# A nanobody against a YafQ family toxin

The surface this nanobody covers is mostly one face of a helix, together with nearby loops and part of a strand. It mixes exposed aromatic and aliphatic side chains with polar groups that can form hydrogen bonds. It belongs to the target, a YafQ family toxin from a type II toxin-antitoxin system of Gammaproteobacteria. All structures and binding effects here are computed, not measured, and may be mistaken.

Target sequence: MAKGSKKNSKGKDAPKRPAELLPRKLDYTSQFARSWERYNKAGRYDLSQIREVCQYLVWRMPLPAQYRDHELAGKPWMGHRELHLDGDFLLVYQRNEEKNLIMLIDIGTHSELFG

Starting nanobody: QVQLQESGGGLVQPGGSLRLSCAASGFTIGEYWMYWVRQAPEKGLEWVSTIYPGDGKTMYKDSVKGRFTVSRDNAKNTLYLQMNSLKPEDAAQYYCATSDPPGHRLKFYRGQGTQVTVSS

In silico complex, binder last:
């Protein structure tokens, strides 16, 4: 009758287990560090918001909607995101899922970062 | 230095309750973000709950919302997780954690954990 044929299955590479590491790693660029020093010295903006945002990012918590976090489009911004701090102040960062890493790229006003 | 020690884990039946504790030293828990995270066998770490410094605002992973309650006692420097209506998928090693204790920018600490087992 119907004879089940044995499938001669070739061994496959086992699927990689997704790495769900908490917290994510956190690092920053030289440009971020320079901008941080400049804004910290000037005192115009409350930089403590950046510490709060980092907690959400590294622990994979949902970011509050007020930060208006979104992906940036076009070169050279592919793979970059921005979010809005108080006033016209922005954070640009990357979420590198392969390295489980949040990279802080720069802070500043829209015109300073993009203009 | 910074130390976190979890306790209160154990074996419960589905629908049961447990209260986890996390005794902290080396910093004042009310001044820092405190977290509960968990790790089930063959899985990575998973965020469960957060309590904010200062005003104590709380956040929860959707799957535990309404069943788990995070709280703290600043006088005892202790974090708690009240877990009600436990399900088999809640079985895991539970850890408390913190970020940025004094003198440690962007540094994270986690205890050794306490085991929660939910048997059917």
């Amino acid at each position: 009758m119907a004879k089940g044929s044995k499938k001669n299955s070739k061994g496959k590479d086992a699927p990689k287990r997704p790495a769900e590491l908490l917290p994510r790693k956190l690092d920053y660029t030289s440009q971020f560090a320079r901008s941080w020093e400049r804004y910290n010295k000037a005192g115009r903006y409350d930089l403590s918001q950046i510490r709060e945002v980092c907690q959400y990012l590294v622990w994979r918590m949902p970011l509050p909607a007020q930060y208006r976090d979104h992906e940036l489009a076009g070169k050279p911004w592919m793979g970059h995101r921005e979010l809005h701090l108080d006033g016209d102040f922005l954070l640009v960062y990357q979420r590198n899922e392969e390295k489980n890493l949040i990279m802080l790229i720069d802070i500043g006003t829209h015109s300073e970062l993009f203009g | 230095q910074v130390q976190l020690q979890e306790s209160g884990g154990g074996l419960v039946q589905p629908g049961g309750s447990l209260r986890l504790s996390c005794a902290a030293s080396g910093f004042t828990i009310g001044e820092y973000w405190m977290y509960w995270v968990r790790q089930a066998p063959e899985k990575g770490l998973e965020w469960v709950s957060t309590i904010y410094p200062g005003d104590g605002k709380t956040m929860y992973k959707d799957s535990v919302k309404g069943r788990f309650t995070v709280s703290r006692d600043n006088a005892k420097n202790t974090l708690y997780l009240q877990m009600n209506s436990l399900k088999p998928e809640d079985a895991a090693q539970y850890y408390c954690a913190t970020s940025d204790p004094p003198g440690h920018r962007l540094k994270f600490y986690r205890g050794q954990g306490t085991q929660v087992t939910v048997s059917s």

Residues are numbered sequentially along each chain, not by an antibody scheme. At the start, the binder's CDR1 and CDR2 loops lie over target Glu52, Gln55, Tyr56 and Met61, while CDR1, CDR3 and framework residues surround target Trp59. Each trial makes one change to the current lead, the best design so far.

Trial 1. His104Leu, in CDR3, comes out ahead of the starting design in the prediction. The histidine has no lasting contact with the target, whereas the leucine rests against target Tyr28, Phe32 and Trp36. A nonpolar side chain probably suits this aromatic patch because it can be buried without stripping water from polar atoms. This variant becomes the current lead.

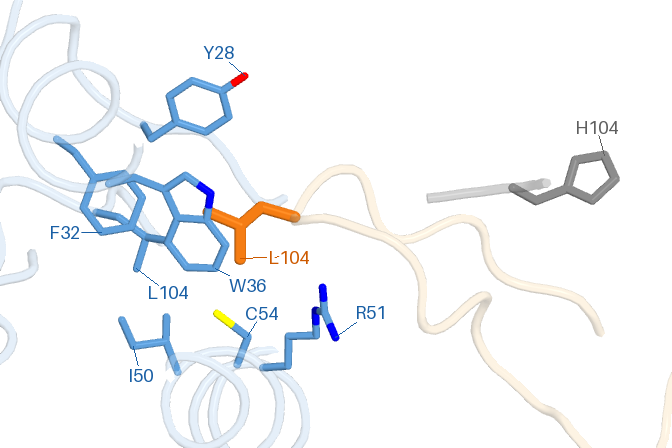
His104Leu near target Tyr28, Phe32 and Trp36, with the old binder laid onto the new pose, the old side chain gray, the new one orange and target residues blue. The close-ups each come from a single predicted structure, whose polar contacts are dashed; the description keeps to bonds found in a majority of the models.

Trial 2. Phe108Gln, further along CDR3, leaves predicted affinity about the same. The phenylalanine touches target Pro23, Val58 and Trp59. Glutamine gives up Val58 but keeps the others, and binder Ser99 gains a hydrogen bond to target Trp59. The loss and gain may offset each other, and the current lead keeps Phe108.

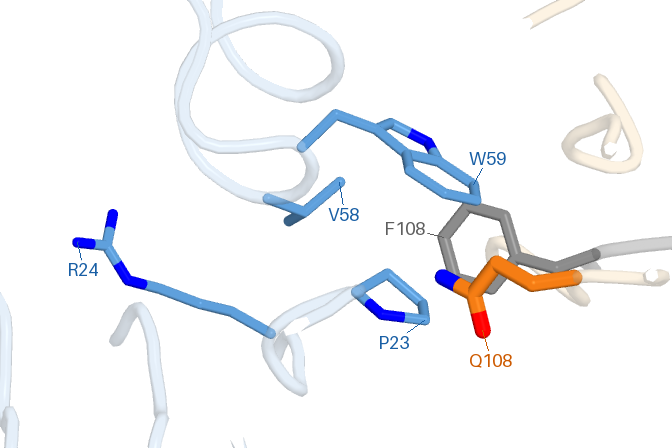
Phe108Gln beside target Pro23, Val58 and Trp59.

Trial 3. Met59Tyr, in CDR2, is strongly disfavored by the calculation. The methionine lies against target Tyr56, but with tyrosine in its place the binder cannot be positioned reliably. A rigid ring may not fit where a flexible chain does, though there are no dependable new contacts to confirm this. Met59 stays.

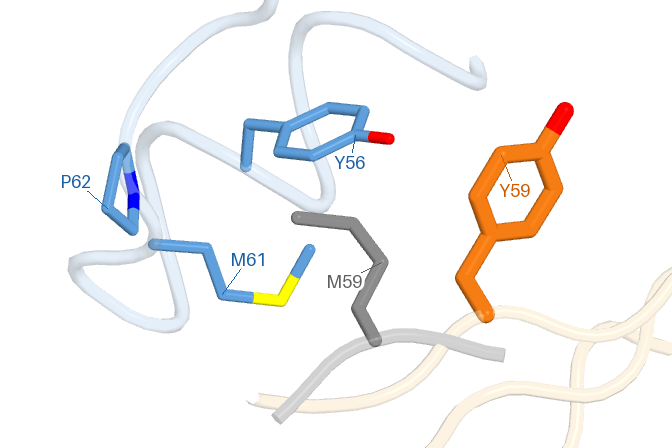
Met59Tyr with target Tyr56, Met61 and Pro62.

Trial 4. Gly103Glu, in CDR3, makes little difference to the prediction. The glycine only grazes target Arg51, and the glutamate finds no stable partner despite that nearby positive charge. Hydrogen bonds appear from binder Tyr52 to target Glu52 and from the backbone of binder Pro102 to target Arg51, but bring no net advantage. The change is not kept.

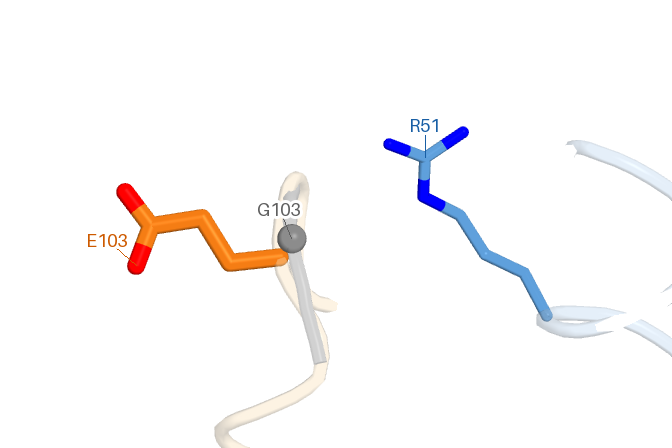
Gly103Glu near target Arg51.

Trial 5. With Ser99Leu in CDR3, predicted affinity is much lower. The serine hydrogen-bonds to target Gln55. Leucine bonds to that residue through its backbone and presses against target Gln55 and Val58. Binder Tyr35 gains packing with target Gln55 but leaves Met61, while binder Trp47 and Ala97 lose target Pro62 and Trp59, respectively. The extra bulk seems to disturb its neighbors, so serine is retained.

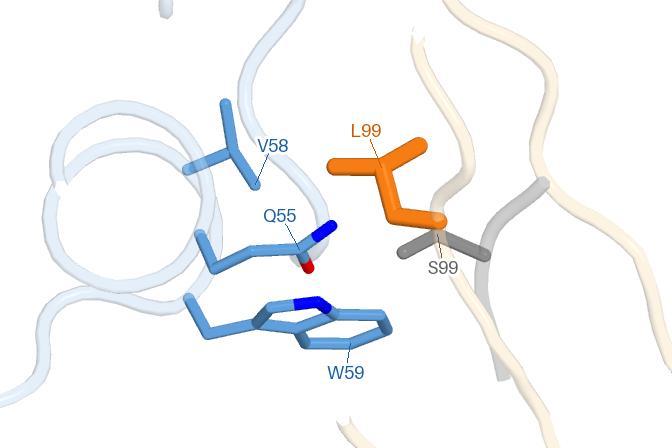
Ser99Leu among target Gln55, Val58 and Trp59.

Trial 6. Trp33Phe, in CDR1, comes out far behind in the prediction. The tryptophan spans Glu52, Gln55 and Tyr56 on the target helix, and the smaller ring no longer reaches Tyr56. Binder Tyr35 also loses its hydrogen bond to target Trp59 and its contact with Met61. The broad indole may both cover the helix and steady the residues around it, and it stays.

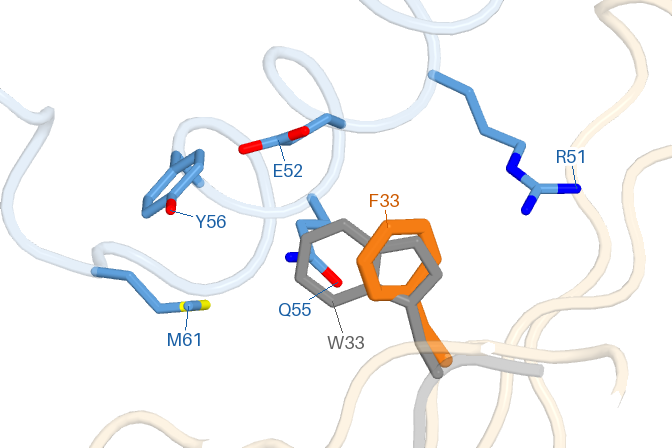
Trp33Phe with target Glu52, Gln55, Tyr56 and Met61.

Trial 7. Trp33Tyr makes the nanobody less likely to bind, by the model. Of the tryptophan's target partners, tyrosine keeps only Gln55. Binder Tyr52 gains a hydrogen bond to target Glu52, but binder Tyr35 again parts from target Met61. A single ring appears to cover too little even with a hydroxyl added, and the change is dropped.

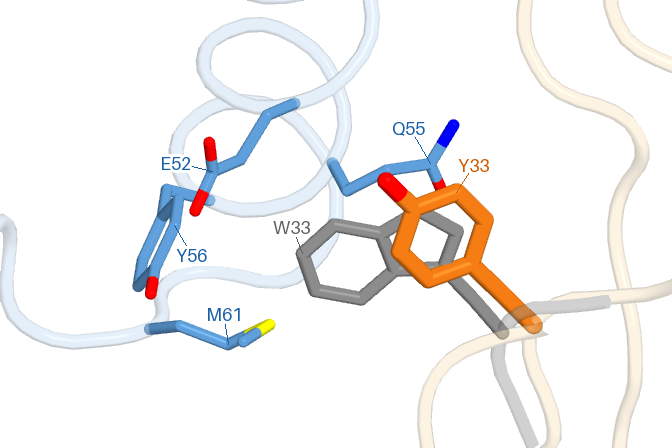
Trp33Tyr beside target Glu52, Gln55 and Tyr56.

Trial 8. Thr50Phe, in CDR2, lowers predicted affinity sharply. The threonine touches target Met61, and phenylalanine reaches target Tyr56 as well. However, binder Met59 loses that same Tyr56, and binder Tyr35 loses Met61. The ring probably wins its place by displacing its neighbors, which is why a new contact has to be weighed against losses elsewhere. Thr50 remains.

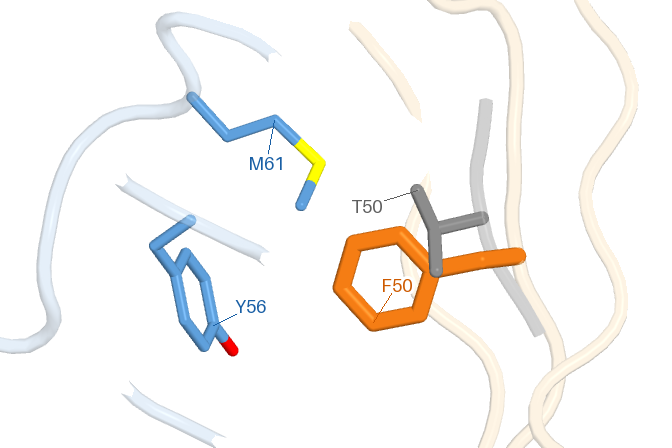
Thr50Phe with target Tyr56 and Met61.

Trial 9. Leu104Gly, in CDR3, is disfavored by the calculation. Removing the side chain removes its contacts with target Tyr28, Phe32 and Trp36, and glycine may also loosen the loop. Together with the first trial, this suggests that the benefit comes from occupying the aromatic patch, beyond simply being rid of histidine. The leucine stays.

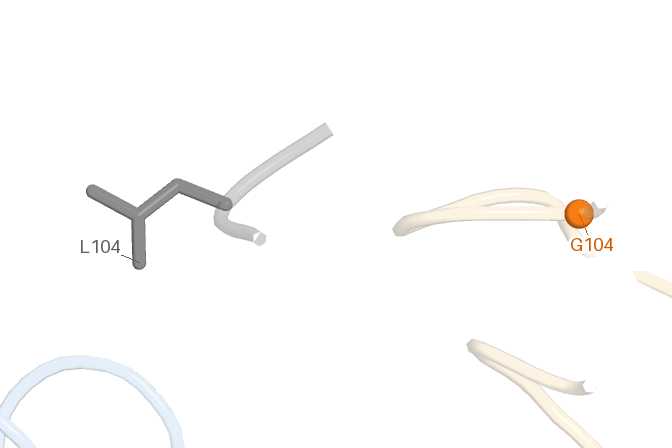
Leu104Gly, with the old binder laid onto the new pose and no target residue close enough to draw.

Trial 10. Phe108Tyr, in CDR3, is favored by the calculation. The ring still meets target Pro23 and Trp59, while contact with target Val58 passes to binder Leu106. No hydrogen bond to the target appears for the added hydroxyl, so the contacts do not clearly explain the gain. The current lead now carries His104Leu/Phe108Tyr.

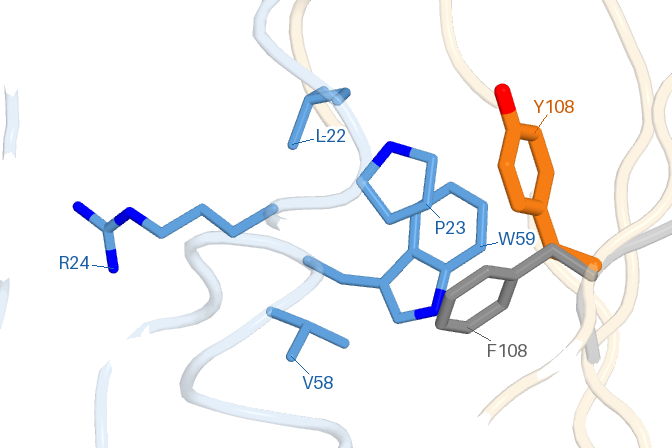
Phe108Tyr near target Pro23, Val58 and Trp59.

Trial 11. Tyr52Asp, in CDR2, falls behind the current lead in the prediction. The tyrosine leans on target Glu52 and hydrogen-bonds to target Tyr56, and aspartate holds on to neither. It is probably too short, and its negative charge may be unwelcome near the glutamate. Tyr52 is kept.

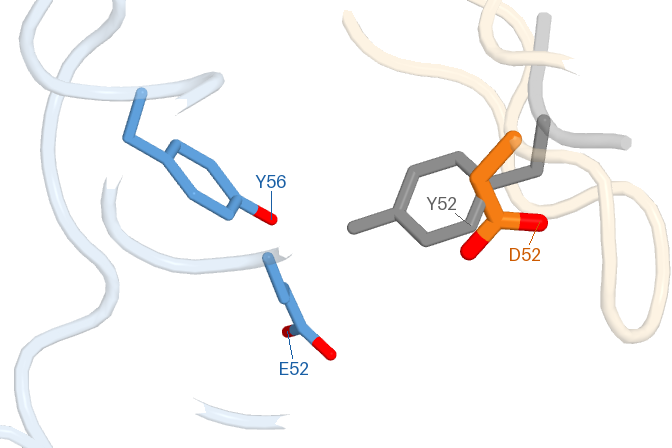
Tyr52Asp with target Glu52 and Tyr56.

Trial 12. With Trp33Ser in CDR1, the design is far less likely to bind, by the model. In the current lead the tryptophan covers target Glu52 and Gln55, whereas the serine variant has no trustworthy placement on the target. Losing nearly the whole side chain plausibly removes an anchor, and the change is discarded.

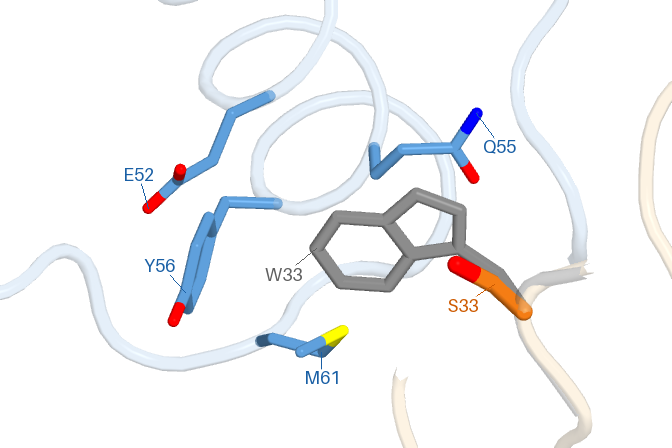
Trp33Ser laid onto the earlier design's pose, with target Glu52, Gln55 and Tyr56.

Trial 13. Trp33Met gives a much lower predicted affinity. Methionine maintains the contact with target Gln55 but lets go of Glu52. Being hydrophobic and fairly long does not seem to be enough here, perhaps because a thin, flexible chain cannot replace a broad, flat face. The current lead is unchanged.

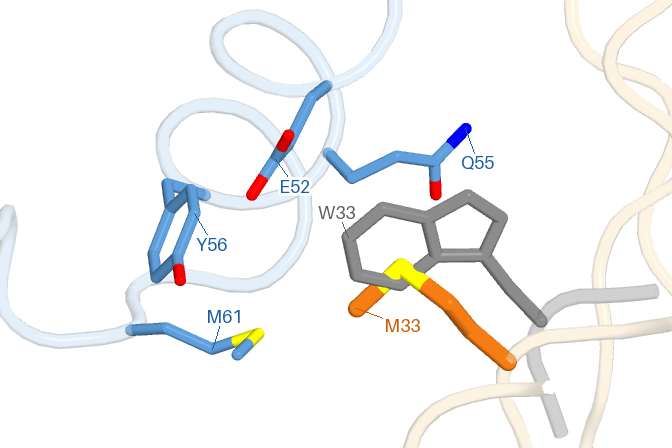
Trp33Met beside target Glu52, Gln55 and Tyr56.

Trial 14. Leu104Phe, in CDR3, comes out about level in the prediction. Phenylalanine keeps target Tyr28, Phe32 and Trp36 and extends to target Leu26, Ile50, Cys54 and the target's own Leu104. The patch appears to accept either hydrophobic side chain, although the contacts do not explain why the wider reach earns nothing. The binder keeps leucine.

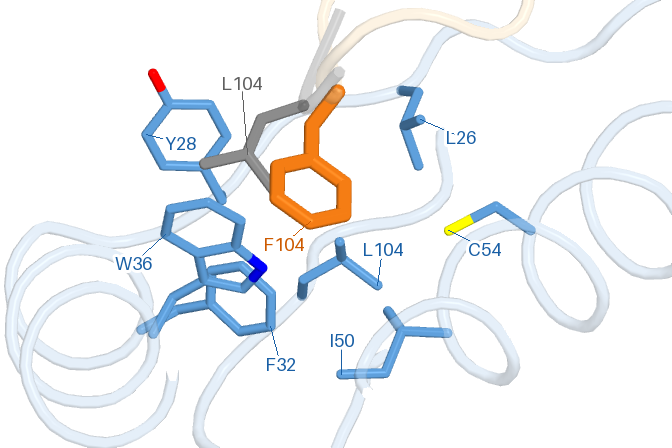
Binder Leu104Phe among target Leu26, Tyr28, Phe32, Trp36, Ile50, Cys54 and Leu104.

Trial 15. Trp33Tyr, now made in a binder that carries Tyr108, is again disfavored by the calculation. Tyrosine holds target Gln55 but not Glu52, and binder Tyr35 loses target Met61 as before. The preference for tryptophan thus holds in both backgrounds, and the change is set aside.

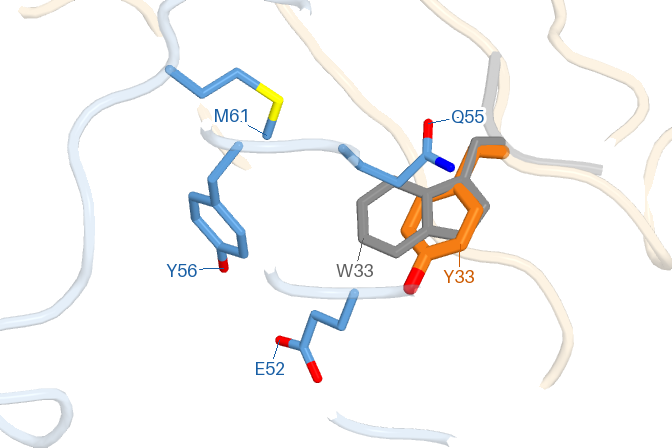
Trp33Tyr with target Glu52, Gln55, Tyr56 and Met61.

Trial 16. Trp33Thr puts the design far behind in the prediction. The indole that lies over target Glu52 and Gln55 is gone, and the model cannot settle on a bound arrangement. As with serine, a small polar residue probably leaves too much of the helix uncovered. Trp33 stays.

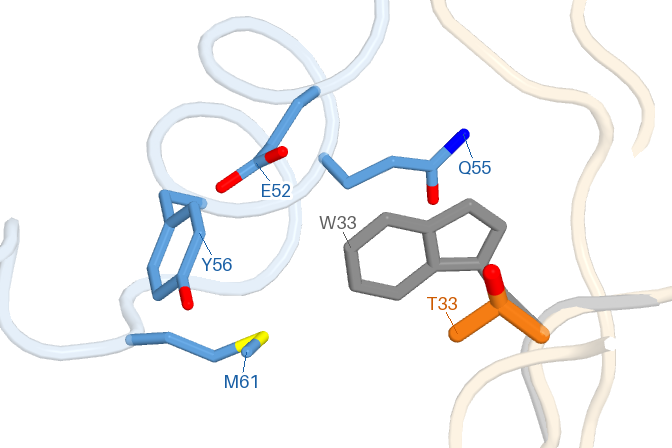
Trp33Thr laid onto the earlier design's pose, near target Glu52, Gln55 and Tyr56.

Trial 17. With Pro101Leu in CDR3, predicted affinity is higher. The proline has no consistent target partner, while leucine lies against Arg51, Cys54 and Gln55 on the target helix. The pose shifts, and binder Ser99 adds a backbone hydrogen bond to target Gln55 and a contact with Trp59. Binder Leu104 trades target Tyr28 for Ile50, and binder Leu106 leaves target Leu26. Both the new packing and a backbone freed from proline's ring may contribute. The change joins the current lead.

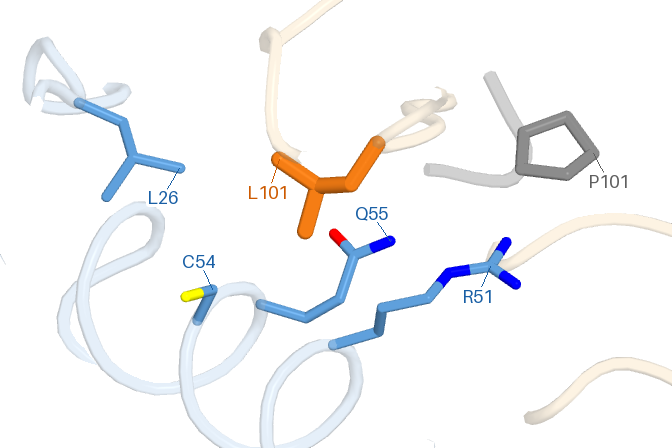
Pro101Leu with target Arg51, Cys54 and Gln55, the old binder laid onto the new pose.

Trial 18. Tyr108Val, in CDR3, is neither favored nor disfavored by the calculation. The tyrosine by now touches only target Pro23, and valine reaches both Pro23 and Trp59. The binder also moves, bringing its Trp33 against target Met61. An aromatic ring seems dispensable at position 108 in this background, but with no gain the tyrosine remains.

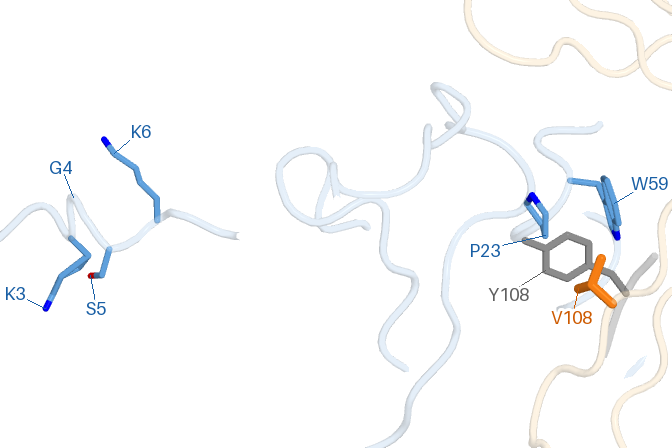
Tyr108Val near target Gly4, Pro23 and Trp59.

Trial 19. Tyr32Phe, in CDR1, leaves the nanobody about as likely to bind, by the model. Neither ring stays in contact with the target, which is probably why removing the hydroxyl matters so little. The change is not carried forward.

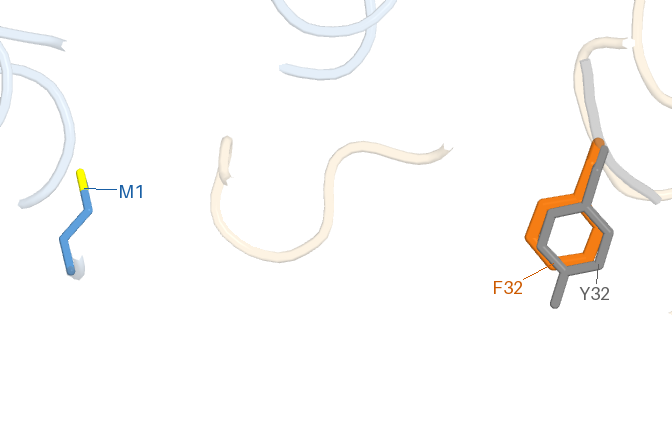
Tyr32Phe with target Met1.

The best design overall carries Pro101Leu/His104Leu/Phe108Tyr. It comes out far ahead of the start in the prediction, and its interface is modelled with confidence.

Final nanobody: QVQLQESGGGLVQPGGSLRLSCAASGFTIGEYWMYWVRQAPEKGLEWVSTIYPGDGKTMYKDSVKGRFTVSRDNAKNTLYLQMNSLKPEDAAQYYCATSDLPGLRLKYYRGQGTQVTVSS

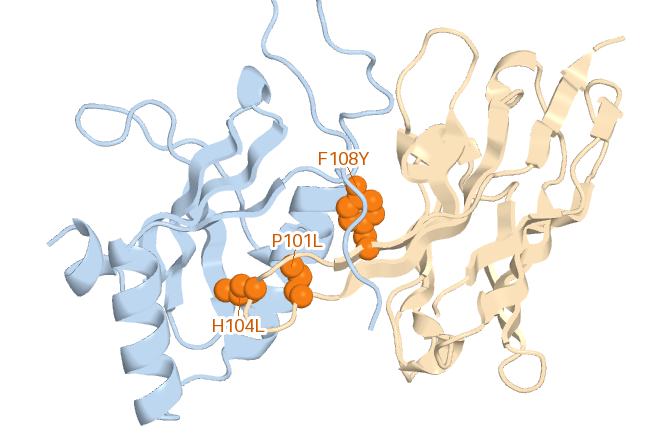
The whole final complex, with the target pale blue, the binder pale orange and the side chains of Pro101Leu/His104Leu/Phe108Tyr as orange spheres.

On this target, the predictions favor a close fit along the helix, extended by hydrophobic side chains from CDR3. Binder position 33 calls for tryptophan across target Glu52, Gln55 and Tyr56. Every replacement tried falls behind, tyrosine by the least. Binder Tyr52 supplies a ring and a hydrogen bond to target Tyr56, with the flexible binder Met59 alongside. Small residues suit the crowded center, where binder Thr50 meets target Met61 and binder Ser99 hydrogen-bonds to target Gln55 and Trp59. Binder Tyr35, Val37, Leu45, Trp47, Ala97 and Leu106 complete the interface, though no trial varies them.

In CDR3, the calculation favors leucine at 101 against the helix, and leucine or phenylalanine at 104 beside target Phe32 and Trp36. Binder position 108, next to target Pro23, is more tolerant: tyrosine comes out ahead of phenylalanine, and valine matches tyrosine once Leu101 is present. The predictions argue against shrinking binder Trp33, placing aspartate at 52, stripping the side chain from 104, or putting bulkier residues at 50, 59 and 99.